# Designing a minibinder for a Capnocytophaga WG repeat protein

The target is a WG repeat-containing protein from Capnocytophaga, possibly a single domain of it. Its binding site consists mostly of strands and loops bearing aromatic, polar and charged side chains.

Target sequence: MSIRAFSIQKKEHLWEFSLASFGKWKNSWDEENYFKVYKLMGIYNNIFWAFIEIGGFIGLDIETGELKYHIPEYHQTVGKTICKGKDFFRSDYFLNSEKGKILGMAMDVFIEIDLTQEPPFVTQYGLQEEFEKYNIKKANDTAGSYVVQDNLLYFYLAEKLKFGILDISTKEIIYISEPIAVVERDNSFTRLRDLKVSENKVYILDSNHTLHIFEREE

The starting design is a helical minibinder of 89 residues: GYSAAIEFVYELAANPELYEEASYVAMDVLSDLGFDILQAMRKGDKKKLAELKADLEKANDLLKELYDKGILTDSQAFGDFDSVFRKAN

Co-folded model of the target and the binder:
């Protein structure tokens, strides 16, 4: 229940930040739980960023471990979404240290945190209308369901057996594929499982252990 | 309904060679169920919500079994589904 910093060069402990100060929360089984680190994201402007499951984002001073920012909820919504609450869904949140932004996608929302503002500012972009154009209900929420490269977010739709590309600046889908796998008659649960991007190629693994490779034309 | 999909996950979880697949299908089912619950709440569709709440209880039982078997991590078992459940209530 702590984030700890250690110097590899000096072989010494630098600091520790305890999550116990956030208290406890009750799960759907009525059990008390401590807050846990979901993802250690990286550093921007001497602040170390992490996502705390159910607890939101925290920013720690990289030298002292002092809590500088705690963002439990987004600050505004732009566009339409079915998501009513202000908390964050779990996602593979990505830190762009060059632009000072954190971003992620889950359900029918795109989260963007502007770390260049003081304090950091969080916008939830509703993707409902954009998704409806392509008969998409929601994004996949599992790890590995999307990858960011440059200004593009590559994602897959596990059940629909499709992949797509969203422009991060406009929040618009610029490409959606036809189904890339065949649902066999005796295996109605075929799903896409993983997506990777390297240069101009997209690699997609399905639940039948087939690797699909697509190439973008430049 | 989600009953058939939930039973399929139980079938996968009976075979250790298929545990990874069971975890993937379980998370898909829960994500879809969570979205449908939120949609029914937004539309005020009380009949649909009642039907989905029965599936929610079955899904909770499934998650606990998969967690107890070591198929799901803490965050898979307690994260997104708990968030949806709290928002639904």
């Amino acid at each position: 229940m702590s984030i700890r910093a250690f110097s590899i060069q000096k072989k010494e402990h630098l600091w520790e930040f305890s999550l116990a100060s956030f208290g406890k929360w009750k799960n759907s089984w009525d059990e008390e739980n401590y807050f846990k680190v979901y993802k250690l994201m990286g550093i921007y402007n001497n602040i170390f960023w992490a996502f705390i499951e159910i607890g939101g984002f925290i920013g720690l001073d990289i030298e002292t471990g002092e809590l500088k920012y705690h963002i439990p909820e987004y600050h505004q919504t732009v566009g339409k979404t079915i998501c009513k609450g202000k908390d964050f869904f779990r996602s593979d949140y990505f830190l762009n240290s060059e632009k000072g932004k954190i971003l992620g996608m889950a359900m029918d929302v795109f989260i963007e945190i502007d770390l260049t503002q003081e304090p950091p500012f969080v916008t939830q972009y509703g993707l409902q209308e954009e998704f409806e154009k392509y008969n998409i209900k929601k994004a996949n929420d599992t790890a590995g369901s999307y990858v960011v490269q440059d200004n593009l977010l590559y994602f897959y739709l596990a059940e629909k057996l499709k992949f797509g590309i969203l422009d991060i600046s406009t929040k618009e889908i610029i490409y959606i594929s036809e189904p890339i796998a065949v649902v066999e008659r005796d295996n109605s649960f075929t799903r896409l499982r993983d997506l990777k991007v390297s240069e101009n190629k997209v690699y997609i693994l399905d639940s039948n252990h087939t690797l699909h490779i697509f190439e973008r034309e430049e | 309904g989600y009953s058939a999909a939930i039973e399929f996950v139980y079938e996968l979880a009976a075979n250790p060679e298929l545990y990874e697949e069971a975890s993937y299908v379980a998370m898909d089912v829960l994500s879809d169920l969570g979205f449908d619950i939120l949609q029914a709440m937004r539309k005020g569709d009380k009949k649909k919500l009642a039907e989905l709440k029965a599936d929610l209880e079955k899904a909770n039982d499934l998650l606990k079994e998969l967690y107890d078997k070591g198929i799901l991590t803490d965050s898979q078992a307690f994260g997104d589904f708990d968030s949806v459940f709290r928002k639904a209530n």

All structures and binding outcomes here are computational predictions, and none is measured in an experiment. Each mutant is made from, and compared with, the best binder so far, called the working design. Edits always refer to the binder.

## 1. D82Q

What does D82Q do to binding? It enhances predicted binding.

In helix 4, binder D82 rests against target W25 and N27 and hydrogen-bonds to both the backbone and side chain of target S28. Glutamine keeps all of this and also packs against S28. Binder N60 gains contacts with target S28 and W29, although binder F8 leaves target F189. A longer, neutral side chain that can still hydrogen-bond plausibly fits this loop better. D82Q enters the working design.

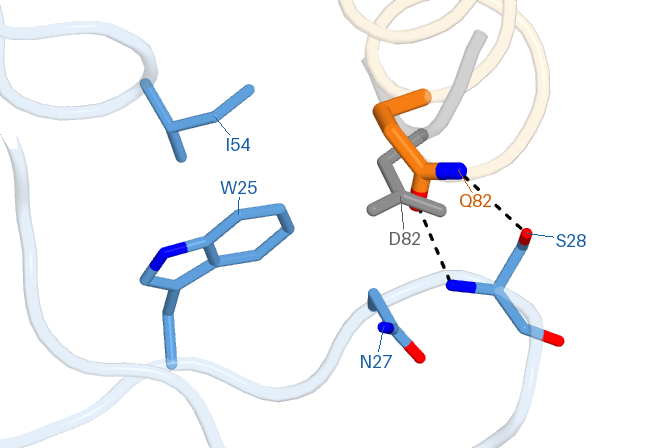
D82Q beside target W25, N27, S28 and I54, with the old side chain gray, the new one orange and target residues blue. The close-ups each come from a single predicted structure, whose polar contacts are dashed; the text goes by what most predictions agree on, which may be fewer bonds.

## 2. D28S

If we make D28S, do we lose affinity? No, predicted affinity stays about the same.

Binder D28, in helix 2, forms a salt bridge with target R191 but also lies near the like charge of target E159. Serine gives up the bridge and hydrogen-bonds to E159. The lost attraction may be offset by the new bond and the relief of repulsion. The working design keeps D28.

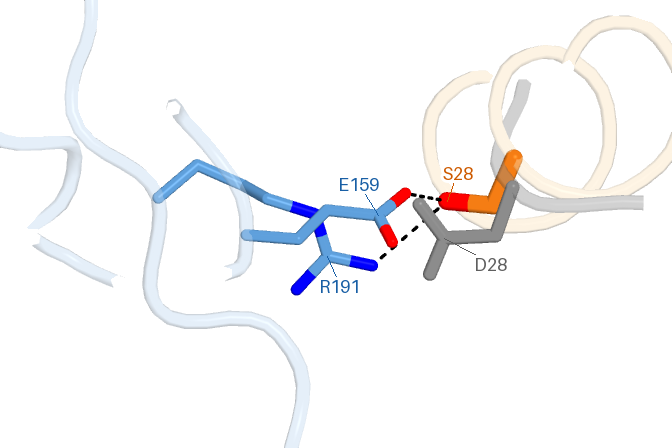
D28S with target E159 and R191.

## 3. F78N

Does the F78N mutant gain or lose affinity? It is predicted to gain affinity.

Binder F78, in helix 4, lies against target W25 and W29. Asparagine keeps the W25 contact and trades the other for hydrogen bonds to target N27 and N33. Nearby, binder A77 meets target W29, binder S75 adds a hydrogen bond to target R90, and binder D80 reaches target F89. Despite the neighboring tryptophans, this spot seems to suit an amide, which can pair with polar groups as phenylalanine cannot. F78N is carried forward.

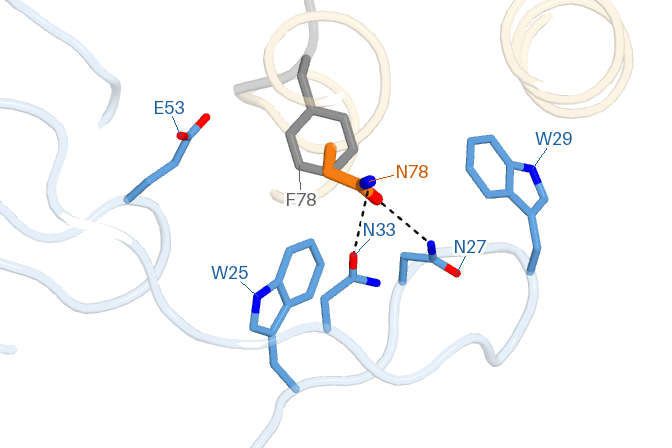
F78N among target W25, N27, W29, N33 and E53.

## 4. F85Y

How does F85Y affect binding? Modelled binding is essentially unaltered.

Binder F85, in helix 4, leans on target S28, and tyrosine does the same. The added hydroxyl finds no partner on the target, which probably explains why it matters so little. The edit is set aside.

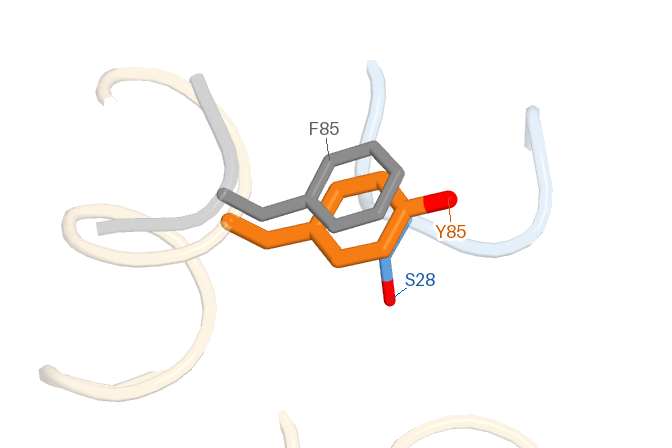
F85Y next to target S28.

## 5. L63F and F85W

If we make L63F and F85W together, do we lose affinity? No, the prediction is that we gain it.

In helix 3, binder L63 sits against target W29, which the new phenylalanine only grazes. Binder W85 keeps the old ring's contact with target S28. Elsewhere, binder F81 meets target W29, binder S83 meets target R90, and binder K87 hydrogen-bonds to the backbone of target F88, while binder Y67, S75 and D80 lose contacts.

The larger rings may adjust how helix 4 sits, but their own contacts do not explain the gain, and neither edit is tested alone. Both join the working design.

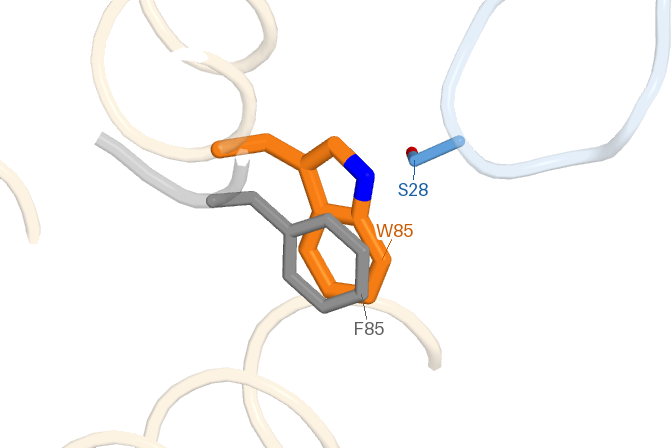
F85W next to target S28.

## 6. F35D

Does F35D raise or lower affinity? It lowers predicted affinity sharply.

Binder F35, in helix 2, nestles among target M107, D108, K137 and K138. Aspartate makes no lasting contact there, even with lysines nearby. The salt bridges from binder D28 to target R191 and from binder D36 to target K137 also disappear. This patch appears to need a broad nonpolar surface against the methionine and the hydrocarbon stems of the lysines. F35 stays.

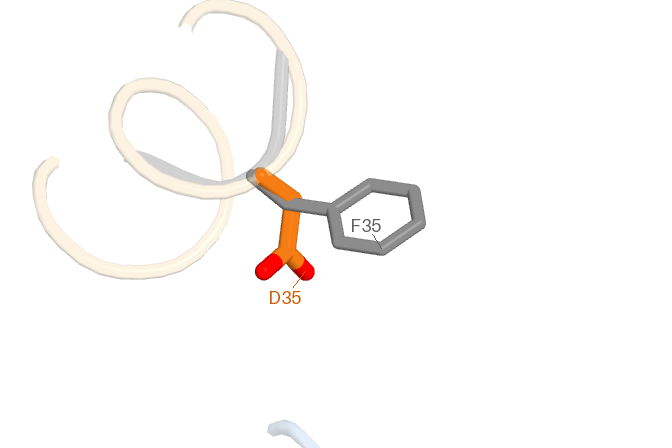
F35D, with the old binder laid onto the new pose and no target residue close enough to draw.

## 7. R42A and Q82F

What is the consequence of combining R42A and Q82F? Predicted binding is reduced.

Binder R42, in helix 2, forms a salt bridge with target D108, touches target I82 and hydrogen-bonds to its backbone. Alanine merely brushes target I82 and K84. At binder position 82, phenylalanine spreads over target W25, K26, N27, S28 and I54 but cannot make glutamine's hydrogen bonds to S28. The wider packing apparently fails to repay the lost polar interactions, though the cost cannot be divided between the edits. Neither is kept.

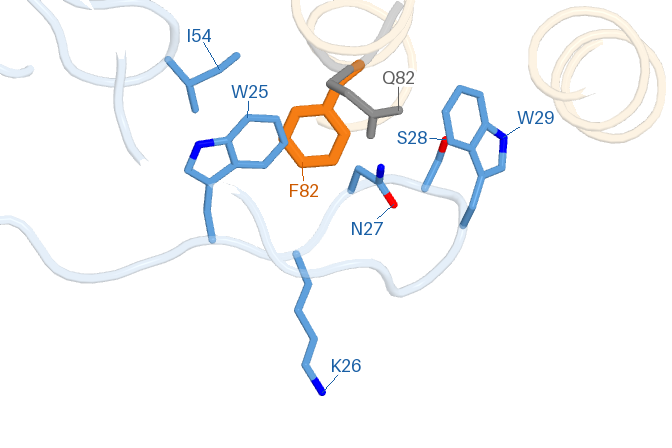
Q82F among target W25, K26, N27, S28, W29 and I54.

## 8. K64F

If we make K64F, do we lose affinity? Yes, computed affinity falls steeply.

Binder K64, in helix 3, lies along target W29 and forms a salt bridge with target E31. Phenylalanine preserves only the W29 contact, and binder N60 also loses backbone-mediated hydrogen bonds with target S28 and W29. Lysine probably suits this spot because it offers both a hydrocarbon stem for the tryptophan and a positive tip for the glutamate. The working design keeps K64.

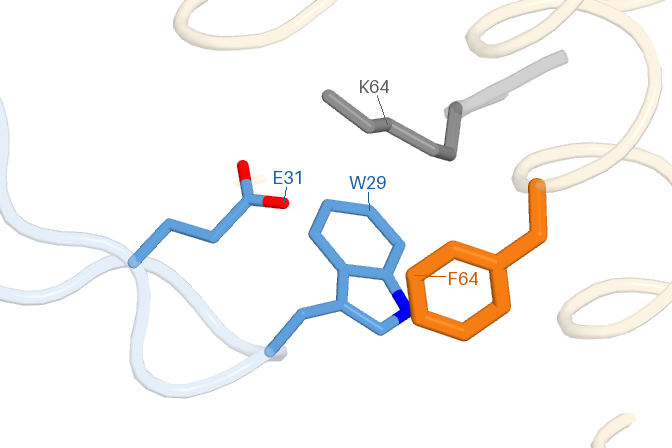
K64F with target W29 and E31.

## 9. D28N

Does the D28N mutant gain or lose affinity? Neither; predicted affinity is about unchanged.

Asparagine lacks the salt bridge from binder D28 to target R191, but it also removes the charge beside target E159, which it scarcely contacts. Binder Y24 moves from target R193 to R191. As with serine, the result suggests that aspartate's attraction and repulsion roughly cancel. The edit is not carried forward.

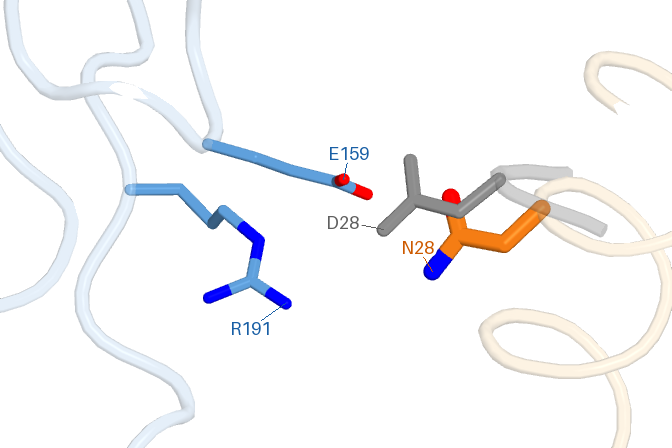
D28N with target E159 and R191.

## 10. K64Y

What does K64Y do to binding? It reduces modelled binding.

Tyrosine retains the contact with target W29 and loses the salt bridge to target E31. Binder N60 loses its hydrogen bond to the backbone of target S28, and binder R42 its bridge to target D108. Both aromatic replacements therefore point to the value of lysine's charge. The contacts do not clearly explain why tyrosine costs less than phenylalanine. K64 remains.

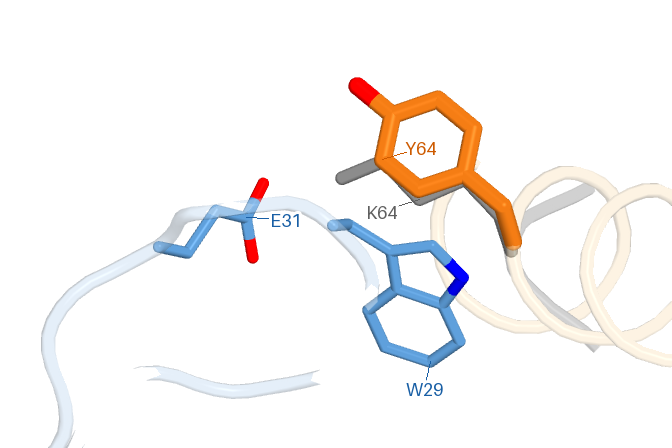
K64Y with target W29 and E31.

## 11. N60L

Does N60L cost us affinity? No, affinity is predicted to hold roughly steady.

Binder N60, in helix 3, makes a web of hydrogen bonds with target S28 and W29. Leucine loses those made by the side chain, keeps the one from its own backbone to W29, and fits against both residues. Nonpolar contact may compensate here, especially since an amide must shed water to form its bonds. The working design retains N60.

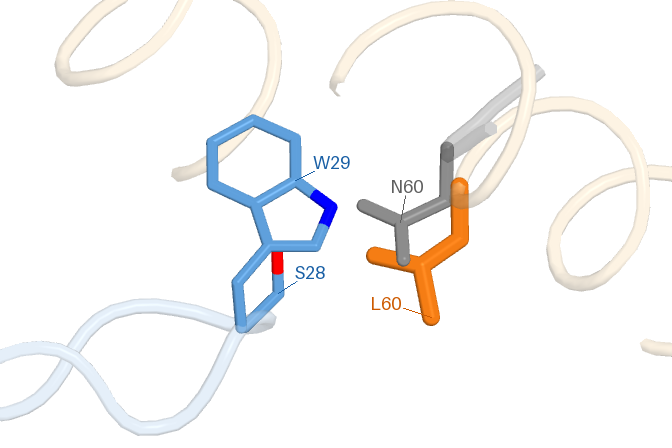
N60L with target S28 and W29.

## 12. S31M and S75Y

Does the mutant with S31M and S75Y gain or lose affinity? Neither; computed affinity is much the same.

In helix 2, binder S31 hydrogen-bonds to target K138, whereas methionine only skims target M107, K138 and D141. In helix 4, S75Y exchanges a hydrogen bond to target R90 for one to the backbone of target V37, plus contact with target Y38. Binder L12 also reaches target F189. Gains and losses may balance, or each edit may simply be neutral. Neither is adopted.

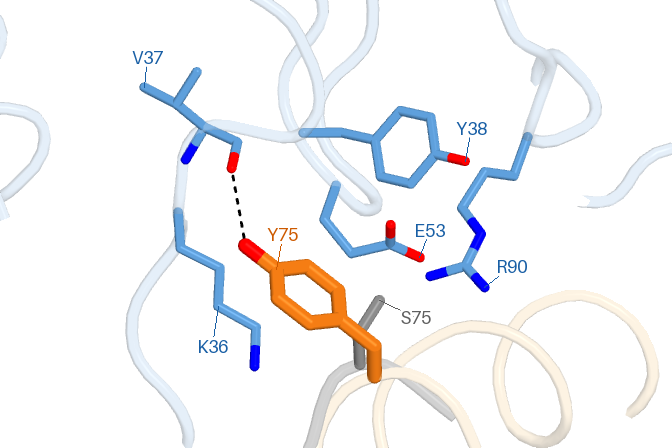
S75Y among target K36, V37, Y38, E53 and R90.

## 13. G34K and S75Q

How do G34K and S75Q together affect binding? They enhance predicted binding.

Binder G34, in helix 2, hardly reaches target M107. Lysine lies against that methionine, forms a salt bridge with target D141 and hydrogen-bonds to the backbone of target R90. Binder Q75 gives up serine's hydrogen bond to R90 and rests on target Y38. Binder L12 and Y24 gain contacts with target F189 and S207 respectively, while binder R86 and K87 lose their bonds to target D87.

The lysine's new interactions are a plausible explanation, but no mutant isolates it, so the credit belongs to the pair. Both enter the working design.

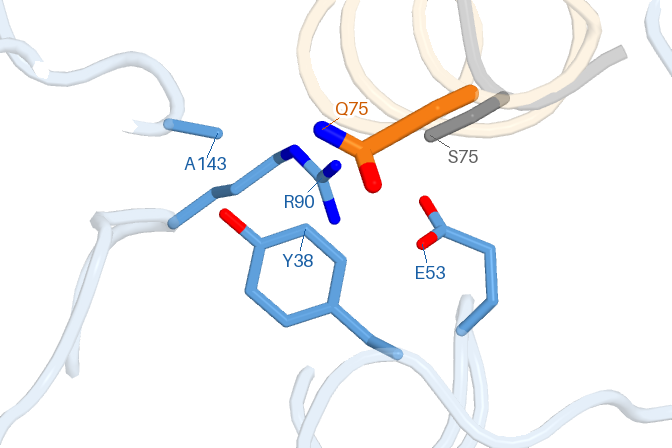
S75Q among target Y38, E53, R90 and A143.

## 14. E20D and F81Y

If we make E20D and F81Y, do we lose affinity? Yes, predicted affinity falls.

Binder E20, in helix 2, only brushes target S207 and H209, and the shorter aspartate has no persistent contact. In helix 4, binder Y81 meets target W29 just as phenylalanine does. Binder L12, Y24 and D28 lose their packing against target F189, S207 and E159 respectively, while the bonds to target D87 return. A subtle reseating may be responsible, but the contacts do not show which edit causes it. Both are dropped.

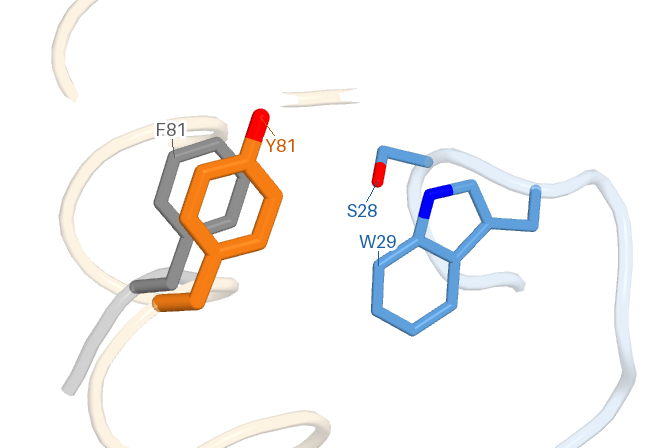
F81Y with target S28 and W29.

## 15. D80L and F81S

Do D80L and F81S together raise or lower affinity? They lower modelled affinity greatly.

Binder D80, in helix 4, forms a salt bridge with target R90, while leucine only grazes target S28 and W29. F81S removes the ring from target W29, and the serine instead touches target W25 and hydrogen-bonds to the backbone of target S28. The whole binder shifts, and binder K34 loses its bond to the backbone of target R90. Losing the bridge, the ring or both probably unseats helix 4. The working design keeps D80 and F81.

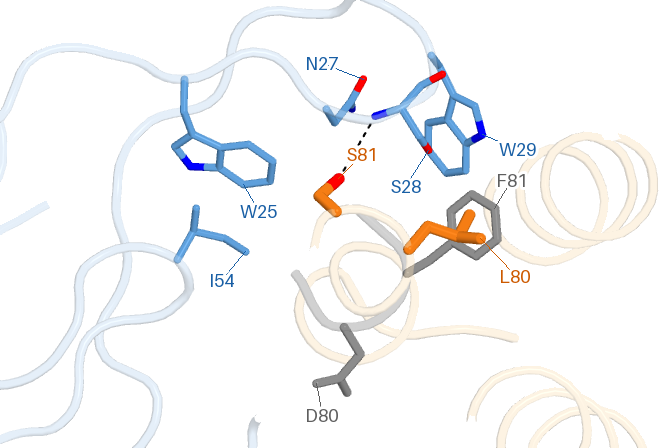
D80L and F81S near target W25, N27, S28, W29 and I54, with the old binder laid onto the new pose.

## 16. F35I

What is the consequence of F35I? Predicted binding is greatly reduced.

Isoleucine still touches target D108, K137 and K138 but loses phenylalanine's contact with target M107. The binder moves, forming new salt bridges while binder Y24 and V25 part from target S207 and F189 respectively. Taken with F35D, this suggests that being nonpolar is not enough, and that the reach and flat shape of the ring matter. F35 is retained.

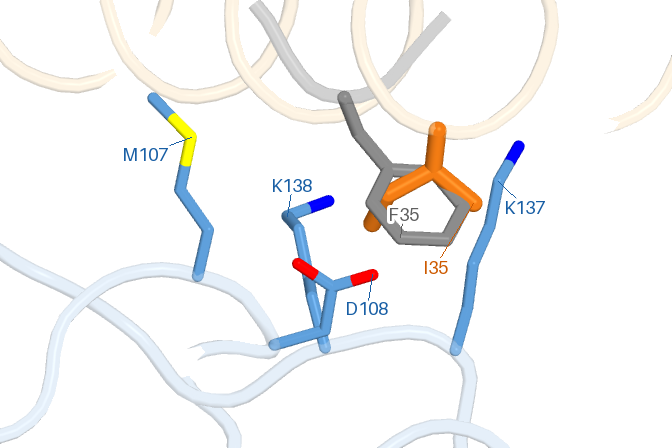
F35I among target M107, D108, K137 and K138.

## The final design and what the target favors

The best design carries G34K, L63F, S75Q, F78N, D82Q and F85W. It is predicted to bind far better than the start, and its interface is modelled with confidence.

Final sequence: GYSAAIEFVYELAANPELYEEASYVAMDVLSDLKFDILQAMRKGDKKKLAELKADLEKANDLFKELYDKGILTDQQANGDFQSVWRKAN

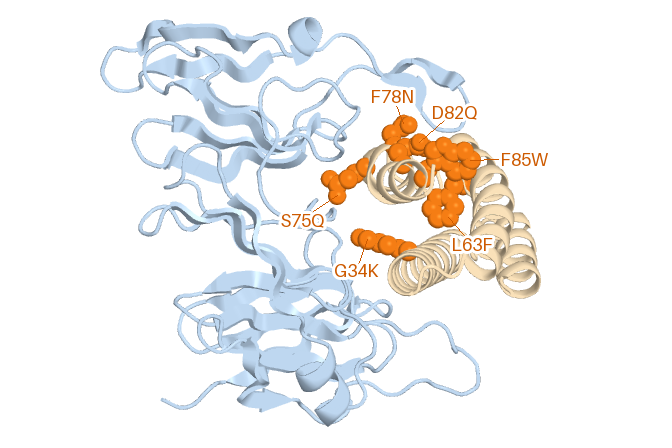
The final complex, with the target pale blue, the binder pale orange and side chains that differ from the start as orange spheres.

Along binder helix 2, the predictions favor phenylalanine at position 35, against the target patch of M107, D108, K137 and K138. Next to it, a lysine at 34 that reaches target D141 is favored when paired with glutamine at 75 in helix 4.

Around the target stretch from W25 to E31, they favor lysine at binder position 64 and neutral, hydrogen-bonding amides at 78 and 82. Binder F63 and W85 help as a pair. Keeping binder R42, D80 and F81 also looks prudent, although that evidence comes only from combined edits. Binder positions 28 and 60 tolerate the replacements tried.

The predictions argue against aspartate or isoleucine at binder position 35, an aromatic ring at 64, and removing the charge at 80 together with the ring at 81. Even beside the target's tryptophans, a ring is not always the favored choice: at binder positions 64 and 78, the preferred side chain both touches a tryptophan and pairs with a polar neighbor.